# Nanobody substitutions at a helical surface of a Rhodococcus glycoside hydrolase family 3 protein

Target, a glycoside hydrolase family 3 N-terminal domain-containing protein from Rhodococcus erythropolis: MPHSEIARIAAAFVHGVQTSGVAAIAKHFPGFPVLEHDPAAKDTAVGAKGWSTKTLTPFKAVVNAGVSRMMIGPAIVEAVDPTAPTTASSITVRASQEDLGFRGVVGSDDLDSPATARGRAPAETALASLLAGADRLLIPGGDEVATVAKSLAAAAVRNPIVGERLRNAANRVRALVNATDLCDFPGKQKRG

Starting binder, a nanobody (VHH) of 120 residues: QVQLVESGGGLVQAGGSLRLSCAASGSTSSIDYMGWYRQAPGKQRELVAAIDTNGLTVYGDFVKGRFTISRGNAKNTVYLQMNSLSVEDTAVYYCAAENLYRLDDPIRYWGQGTQVTVSS

In silico complex, binder last:
């Protein structure tokens, strides 16, 4: 499917979902046409192949349609940032904000996937993604969430920039919650 | 190893302005943020301003909008524009750079400091 057709369909989906009061998510920015390997299968970095600036066309369309959330994924996209997986790439997050104008919530993909974590402790992986600009961190273990939160809070006490990054992230998430009235809108139904 | 070189300090009258510069060299690819701290005689070193690789800034409470941190086009240089200076701003100003890769073992580098003296 050409990028322009994906863009049209995705924008229509965002309009339909968000006019019903549900926050849509665009994923996995900046687009991974072909992954070199399954990120869950190996603890080595995974690259994305076939990426070009045309890969951004659907993302620009959904940002113009007012998409509320964007998820960054696990792969290295060499043309965007050859030095880091997208979950830890400040360059990638800045591109969504500065080049596309995205102002919503940036979320990480699964931070405990082998290709993302690569043997690091969950709190270290979470910190890297937070410093890259993620506002919401996906950590799929319930017990690990509390441990990571405690570690990030301690880091914020020791390091003012971590504290400011956490405050900024919380404000963006709070703004999204206030903009959607899901809890206060009786009878509203999710699609799909 | 990272080396930090400050410049731009000096003597200025109250109400005046100064612009500090800090250039980083060496193994700079691992730096997560850069910033400025200051230390007056007999006082603890305190944060003035910091900026991360995304341009997020943080300021010490005493700054109250008077100072602005920024990065140069090359990401290895940070600037501190200091306006409306008062005698209480007199201190040695240190550039700092930090790698936060490990939460329990952060690596922070310091410059040698540049003296800022504000006369009444």
């Amino acid at each position: 499917m050409p990028h322009s057709e994906i863009a049209r369909i995705a924008a229509a989906f965002v309009h339909g979902v968000q006019t019903s009061g549900v926050a849509a998510i665009a994923k996995h920015f900046p687009g991974f046409p072909v992954l070199e390997h399954d990120p869950a299968a190996k603890d080595t970095a995974v690259g994305a192949k076939g990426w070009s600036t045309k890969t951004l066309t659907p993302f620009k369309a959904v940002v113009n349609a007012g998409v509320s959330r964007m998820m960054i994924g696990p792969a290295i996209v060499e043309a965007v940032d050859p030095t880091a997986p997208t979950t830890a790439s400040s360059i990638t997050v800045r591109a969504s904000q500065e080049d596309l104008g995205f102002r919503g919530v940036v979320g990480s993909d699964d931070l405990d996937s082998p290709a993302t974590a690569r043997g690091r402790a969950p709190a270290e992986t979470a910190l890297a993604s937070l410093l890259a600009g993620a506002d919401r961190l996906l950590i799929p273990g319930g017990d690990e969430v509390a441990t990571v939160a405690k570690s990030l809070a301690a880091a914020a006490v020791r390091n003012p920039i971590v504290g400011e990054r956490l405050r900024n992230a919380a404000n963006r998430v709070r703004a999204l919650v206030n903009a959607t009235d899901l809890c206060d809108f009786p009878g509203k139904q999710k699609r799909g | 190893q990272v080396q930090l070189v400050e410049s731009g300090g000096g003597l200025v009258q109250a109400g005046g302005s100064l612009r500090l510069s800090c250039a980083a060299s060496g193994s700079t690819s691992s730096i997560d943020y850069m910033g400025w701290y200051r230390q007056a005689p007999g006082k603890q070193r305190e944060l003035v301003a910091a900026i991360d690789t995304n341009g997020l800034t943080v300021y010490g409470d005493f700054v109250k909008g008077r100072f602005t941190i920024s990065r140069g086009n090359a990401k290895n240089t940070v600037y501190l524009q200091m306006n409306s200076l008062s005698v209480e701003d007199t201190a040695v100003y240190y550039c700092a750079a930090e790698n936060l890769y490990r939460l329990d073992d952060p690596i922070r580098y310091w410059g040698q400091g540049t003296q800022v003296t504000v006369s009444s």

The site on the target was almost entirely helical. It comprised Ser90 and Arg94; a stretch containing Ala123, Glu124, Leu127, Ala128, Leu131 and Ala132; and another containing Ala155, Arg158, the loop residue Asn159, Pro160, Ile161, Val162, Glu164 and Arg165.

Every structure and every effect on binding described here was predicted by computation, and none was measured. Residues are numbered sequentially along each chain, without an antibody numbering scheme, and CDR1 to CDR3 are the nanobody's variable loops. Each mutant was made from, and compared with, the best design up to that point, called the working design.

## CDR1 and CDR2

Changing threonine 28 to isoleucine in CDR1 was predicted to be advantageous, and this mutant became the working design. The starting nanobody could not be placed reliably on the target, and in the mutant Ile28 made no consistent contact with it. The contacts therefore did not explain the gain.

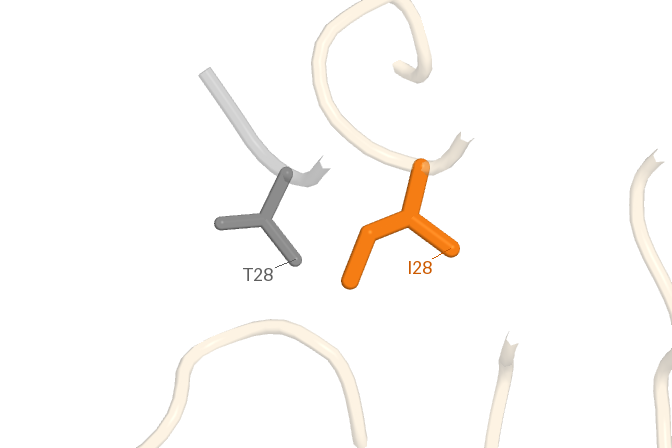
Threonine 28 to isoleucine, with the old side chain gray and the new one orange; target residues, blue in the close-ups, are too distant to be drawn here. Each close-up shows one of several predicted models, with close polar atoms joined by dashes; the description keeps to bonds found in a majority of the models.

With alanine 50 to lysine in CDR2, predicted affinity was much lower, and the substitution was dropped. Ala50 had rested against target Ile161, whereas the mutant had no dependable binding orientation. A long, charged side chain probably could not be accommodated so close to this hydrophobic residue.

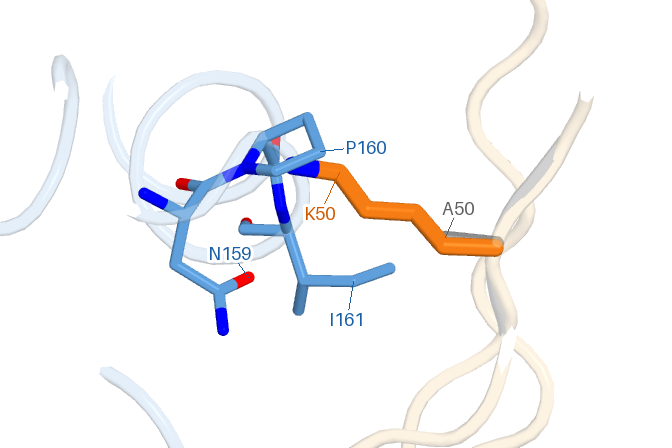
Alanine 50 to lysine, overlaid on the earlier design's pose, with target Asn159, Pro160 and Ile161.

Aspartate 52 to leucine, also in CDR2, raised predicted affinity and was carried forward. Asp52 had lain against target Ile161, and Leu52 reached both Ile161 and Leu131. Covering these aliphatic side chains with leucine plausibly avoided the cost of stripping water from a carboxylate.

The surrounding interface also shifted. Binder Leu100 gained contact with target Val162, binder Leu103 formed a backbone hydrogen bond to target Glu124, and binder Arg108 came near the similarly charged target Arg158. The binder gave up the packing of Tyr33 on target Pro160 and of Ala50 on target Ile161, along with a hydrogen bond from Asn54 to target Ser90.

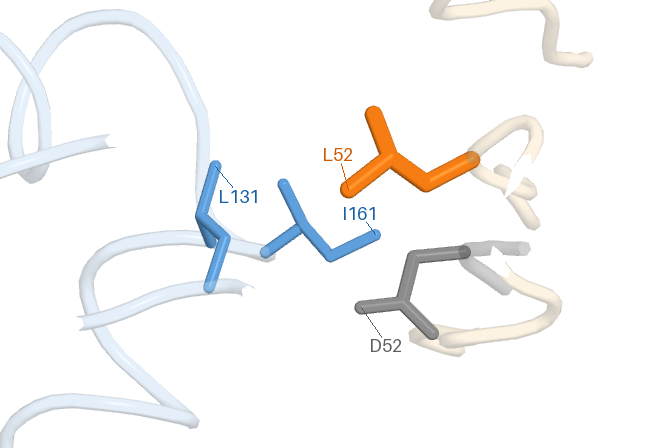
Aspartate 52 to leucine, with target Leu131 and Ile161.

Shortening leucine 56 to valine in CDR2 was predicted to be severely damaging, so leucine stayed. Leu56 had packed against target Ile161 and Arg165, but Val56 only grazed Ile161. Since both side chains are hydrophobic, the loss suggested that reach mattered at this position.

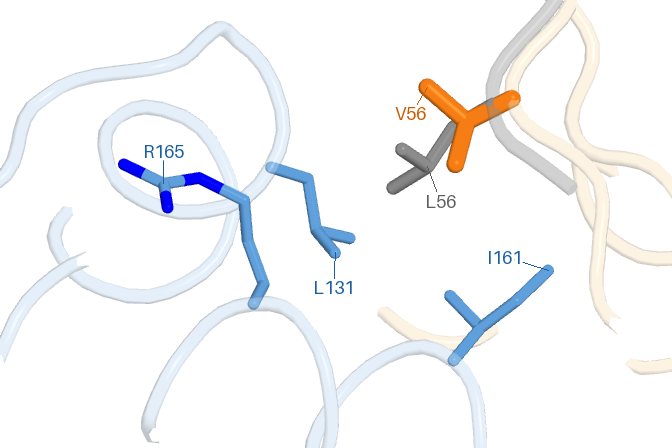
Leucine 56 to valine, with target Leu131, Ile161 and Arg165.

## Target Arg158, Asn159 and the surface around Ile161

The CDR3 substitution of glutamate 98 to tyrosine gave much lower predicted affinity and was not kept. Glu98 had formed a salt bridge with target Arg158 and a hydrogen bond to target Asn159. The mutant could not be positioned with confidence, probably because a bulky, neutral ring could not replace a carboxylate paired with these polar groups.

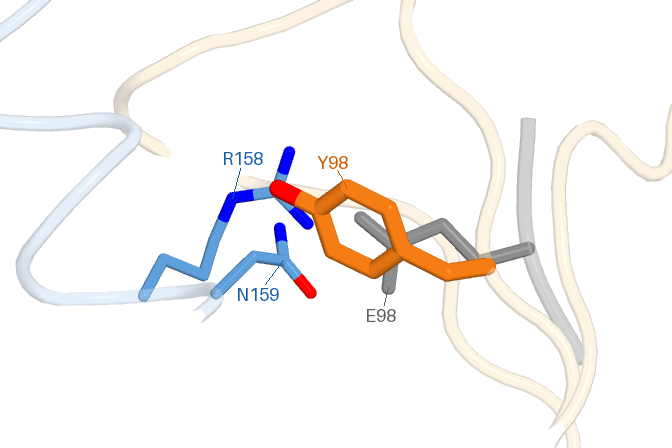
Glutamate 98 to tyrosine, overlaid on the earlier design's pose, with target Arg158 and Asn159.

Leucine 52 to phenylalanine was predicted to be highly damaging, and the working design retained leucine. Leu52 had fitted against target Leu131 and Ile161, while the mutant yielded no reliable complex. Hydrophobicity alone was apparently insufficient, and the larger, rigid ring may have been a poor fit.

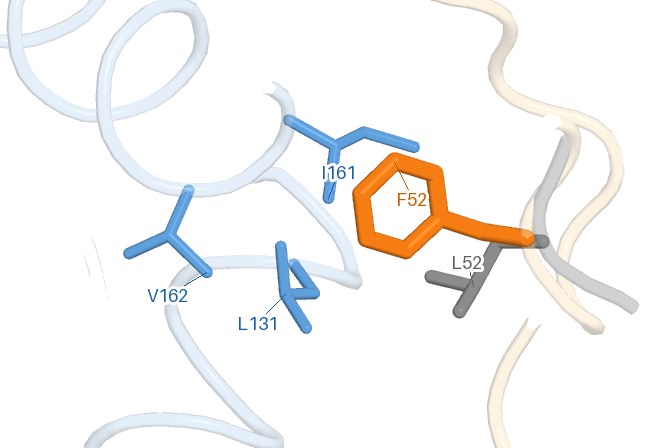
Leucine 52 to phenylalanine, overlaid on the earlier design's pose, with target Leu131, Ile161 and Val162.

A CDR2 double mutant, alanine 50 to serine with valine 58 to alanine, was predicted to be tolerated but offered no gain and was not adopted. Ser50 only brushed target Ile161, as Ala50 did by this stage. Val58 had contacted target Pro160, Ile161 and Glu164, and Ala58 kept the first two. Binder Leu56 gained contact with target Leu131, while the hydrogen bonds from binder Glu98 and Arg108 to target Asn159, and from binder Leu103 to target Glu124, disappeared. Those bonds may have contributed little, or their loss may have been offset.

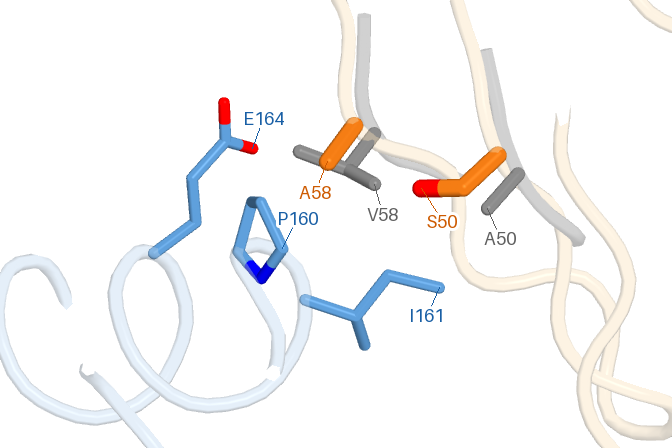
Alanine 50 to serine and valine 58 to alanine, with target Pro160, Ile161 and Glu164.

Threonine 57 to serine left predicted affinity about the same, and threonine was kept. Either residue at this CDR2 position made only marginal contact with target Ile161, so the missing methyl group probably had little role at the interface.

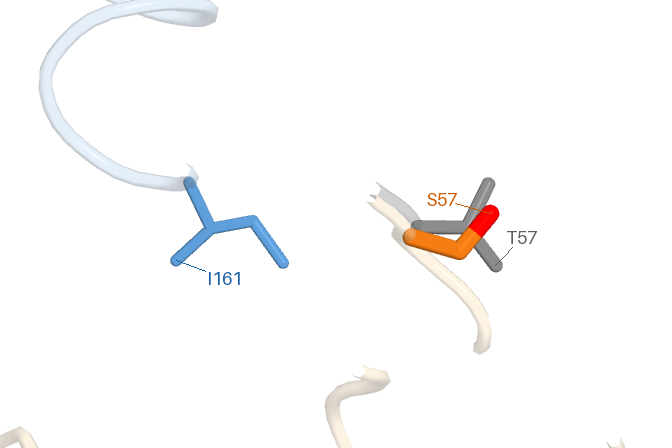
Threonine 57 to serine, with target Ile161.

## The target helix bearing Leu131 and its neighbors

Exchanging leucine 52 to isoleucine was predicted to be tolerated, without displacing the working design. Ile52 met the same target residues, Leu131 and Ile161, although the backbone hydrogen bond from binder Leu103 to target Glu124 was lost. The position appeared to accept either branching pattern in an aliphatic side chain of this size.

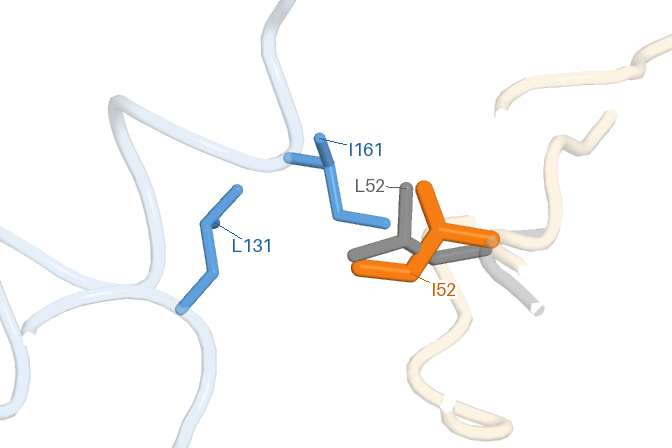
Leucine 52 to isoleucine, with target Leu131 and Ile161.

For tyrosine 101 to asparagine in CDR3, predicted affinity was far lower, and tyrosine was retained. Tyr101 had lain across target Leu127, Ala128 and Leu131, and without it no trustworthy placement emerged. A small polar amide probably could not cover this nonpolar helix face as the broad aromatic ring had.

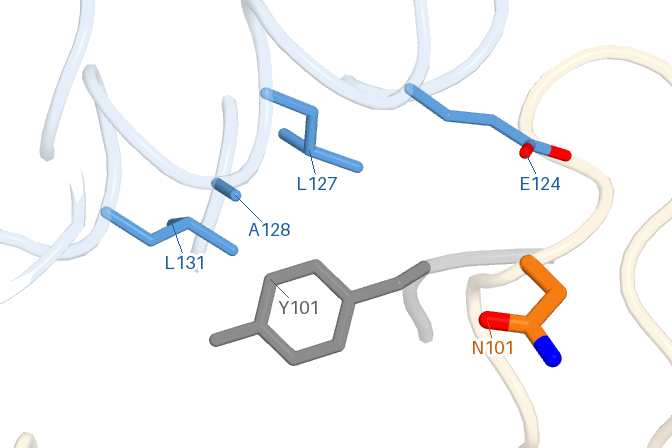
Tyrosine 101 to asparagine, overlaid on the earlier design's pose, with target Glu124, Leu127, Ala128 and Leu131.

Tyrosine 33 to leucine in CDR1, combined with leucine 100 to isoleucine in CDR3, was predicted to be advantageous, and both entered the working design. Tyr33 had contacted target Ile161, and Leu33 contacted Asn159 as well. Ile100 kept the target partners of Leu100, namely Leu131, Asn159 and Val162, while the backbone hydrogen bond from binder Leu103 to target Glu124 was lost. The new aliphatic pair may have fitted this largely nonpolar surface more closely, but neither substitution was tested alone, so neither could be credited individually.

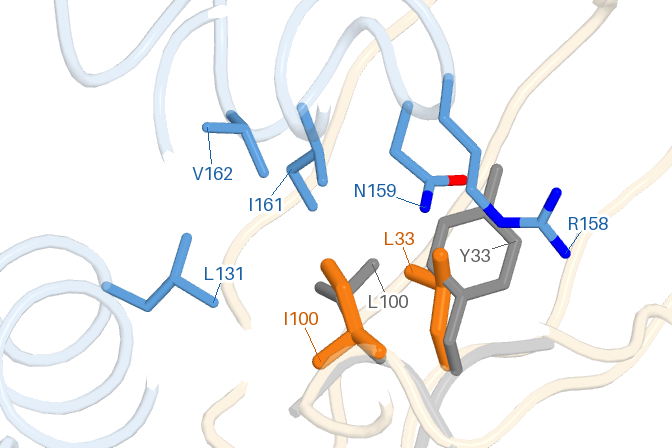
Tyrosine 33 to leucine and leucine 100 to isoleucine, with target Leu131, Arg158, Asn159, Ile161 and Val162.

## CDR3 and CDR2 contacts across the site

The CDR3 mutant pairing proline 106 to alanine with arginine 108 to phenylalanine had lower predicted affinity and was set aside. Pro106 had packed against target Arg158, which Ala106 scarcely reached. Arg108 had hydrogen bonded to the backbone of target Arg158 and to Asn159, whereas Phe108 found no stable partner. Binder Leu33 also lost contact with target Asn159, and binder Tyr101 with target Leu127, although binder Leu103 regained its bond to target Glu124. Removing a positive charge near Arg158 apparently did not make up for the losses, and the share of each substitution remained unresolved.

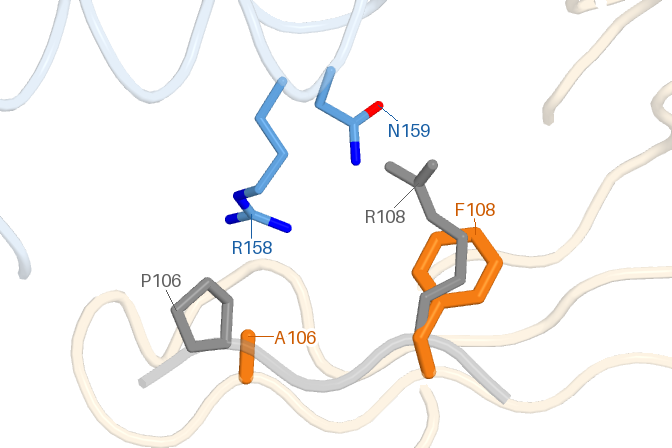
Proline 106 to alanine and arginine 108 to phenylalanine, with target Arg158 and Asn159.

Leucine 52 to phenylalanine, now made alongside Leu33 and Ile100, was predicted to be severely damaging and was discarded. In this background Leu52 packed against target Leu131, while Phe52 only skimmed Ile161. Binder Asn54 lost its packing on target Ser90 and its backbone hydrogen bond to Arg94, and binder Leu33 lost contact with target Asn159. New contacts appeared from framework Tyr37 and Leu47 to target Pro160 and Ile161, respectively, as did a hydrogen bond from Asn54 to Ser90. The pattern suggested that the ring pushed the nanobody into a less favorable seating.

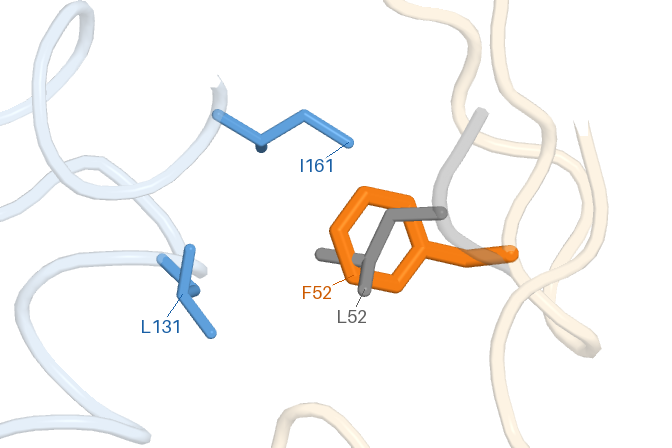
Leucine 52 to phenylalanine, with target Leu131 and Ile161.

Predicted affinity was essentially unchanged by leucine 103 to valine in CDR3, and leucine remained. Leu103 had rested on target Ala123, whereas Val103 made only glancing contact with Ala123 and Leu127. Close packing at this spot seemed to contribute little.

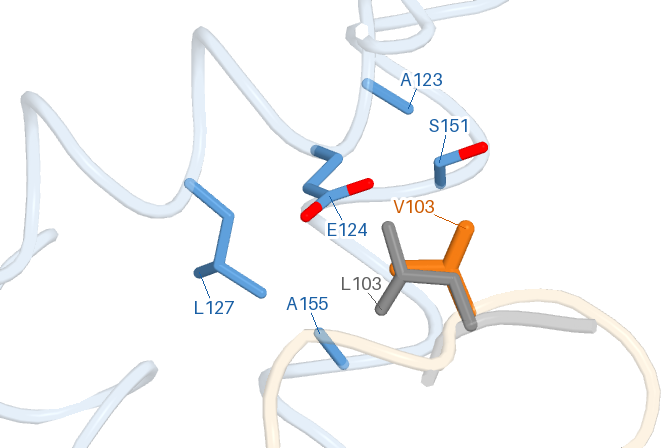
Leucine 103 to valine, with target Ala123, Glu124, Leu127, Ser151 and Ala155.

Isoleucine 107 to glutamate in CDR3 was predicted to be tolerated, with no benefit, and was not carried forward. Both side chains lay at the limit of contact with target Arg158. Glutamate can pair with arginine, but no salt bridge formed here, which may explain why the added charge made no clear difference.

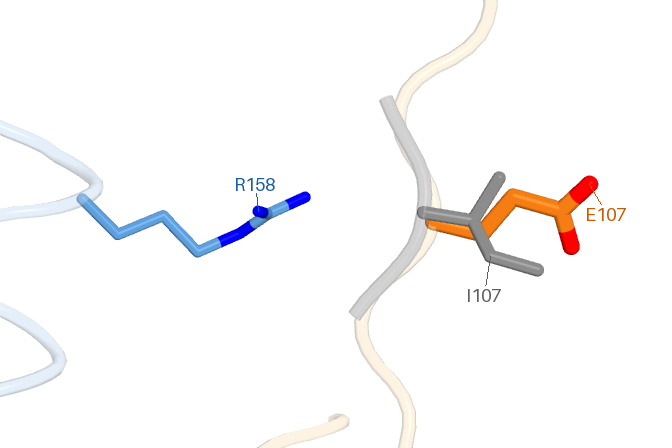
Isoleucine 107 to glutamate, with target Arg158.

Made on its own, valine 58 to alanine had about the same predicted affinity as the working design, which kept valine. Ala58 held on to target Ile161 but gave up the contacts of Val58 with Pro160 and Glu164. Together with the earlier double mutant, this suggested that the extra bulk of valine was dispensable.

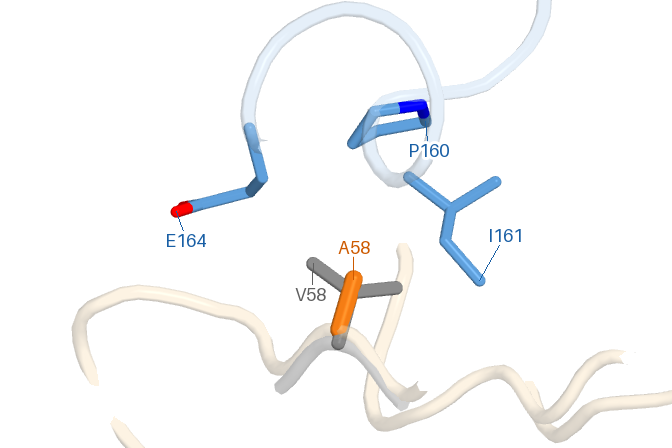
Valine 58 to alanine, with target Pro160, Ile161 and Glu164.

## CDR2 near target Ser90, Arg94 and Leu131

Leucine 52 to tryptophan lowered predicted affinity sharply and was rejected. Trp52 contacted target Ile161 in addition to Leu131, the partner of Leu52, and binder Ile100 also gained contact with Ile161. As with phenylalanine, however, binder Leu33 lost target Asn159, and binder Asn54 lost its packing on target Ser90 and its backbone hydrogen bond to Arg94. The shared losses suggested that an aromatic ring at position 52 displaced its neighbors, at a cost that added packing did not repay.

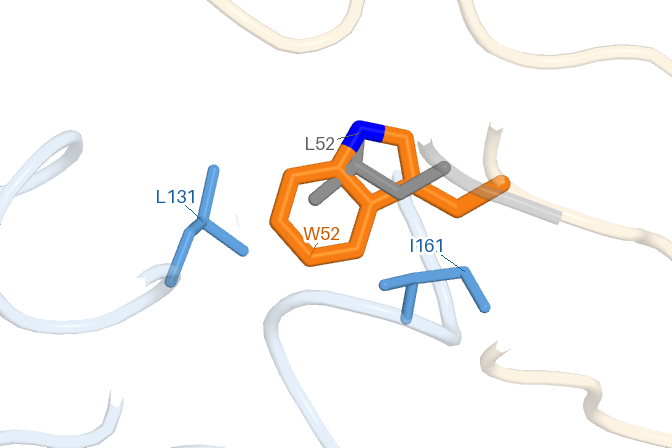
Leucine 52 to tryptophan, with target Leu131 and Ile161.

Asparagine 54 to proline together with leucine 56 to phenylalanine was predicted to be damaging, and neither was kept. Asn54 had packed against target Ser90, made a backbone hydrogen bond to target Arg94 and hydrogen bonded to the backbone of target Leu131. Pro54 retained only a faint contact with Arg94. Phe56 preserved the contacts of Leu56 with target Ile161 and Arg165 and added Leu131. Proline lacks the side-chain amide and restricts the backbone, making it a plausible cause, but crowding by Phe56 could not be excluded.

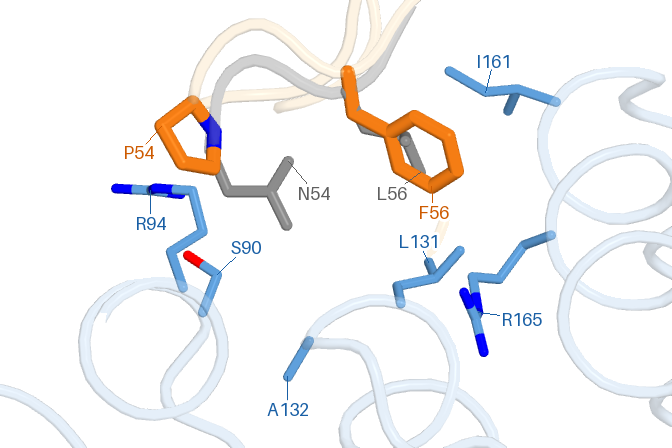
Asparagine 54 to proline and leucine 56 to phenylalanine, with target Ser90, Arg94, Leu131, Ala132, Ile161 and Arg165.

## The interface as a whole

The best design carried threonine 28 to isoleucine, tyrosine 33 to leucine, aspartate 52 to leucine and leucine 100 to isoleucine. Its predicted affinity was far higher than that of the starting nanobody, and its interface was modelled with moderate confidence.

Its sequence was: QVQLVESGGGLVQAGGSLRLSCAASGSISSIDLMGWYRQAPGKQRELVAAILTNGLTVYGDFVKGRFTISRGNAKNTVYLQMNSLSVEDTAVYYCAAENIYRLDDPIRYWGQGTQVTVSS

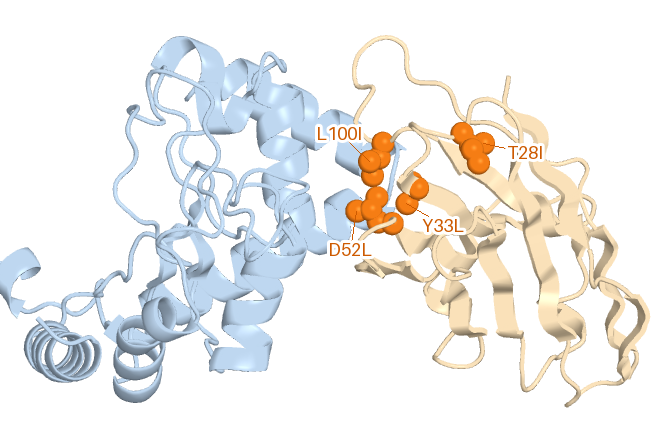
The whole final complex, with the target pale blue, the binder pale orange and the side chains that differ from the start as orange spheres.

The predictions favored a binder that covered target Leu131, Ile161 and Val162 with medium-sized aliphatic side chains. Binder position 52 was best served by leucine or isoleucine, and position 56 by the reach of leucine. Leu33 and Ile100 were favored as a pair, and the ring of Tyr101 extended the coverage over target Glu124, Leu127, Ala128 and Leu131. Binder Ile28 was also favored, for no reason evident in the contacts.

Around this core, the predictions favored keeping the polar contacts, most clearly that of binder Glu98 with target Arg158. Binder Asn54, facing target Ser90 and Arg94, and binder Pro106 and Arg108, beside target Arg158, also appeared worth retaining, although the evidence came only from double mutants. Binder positions 57, 58, 103 and 107 accepted the substitutions tried, and position 50 accepted serine. The choices to avoid in the binder were lysine at 50, aspartate or an aromatic ring at 52, the shorter valine at 56, tyrosine in place of the acid at 98, and a small polar residue such as asparagine at 101.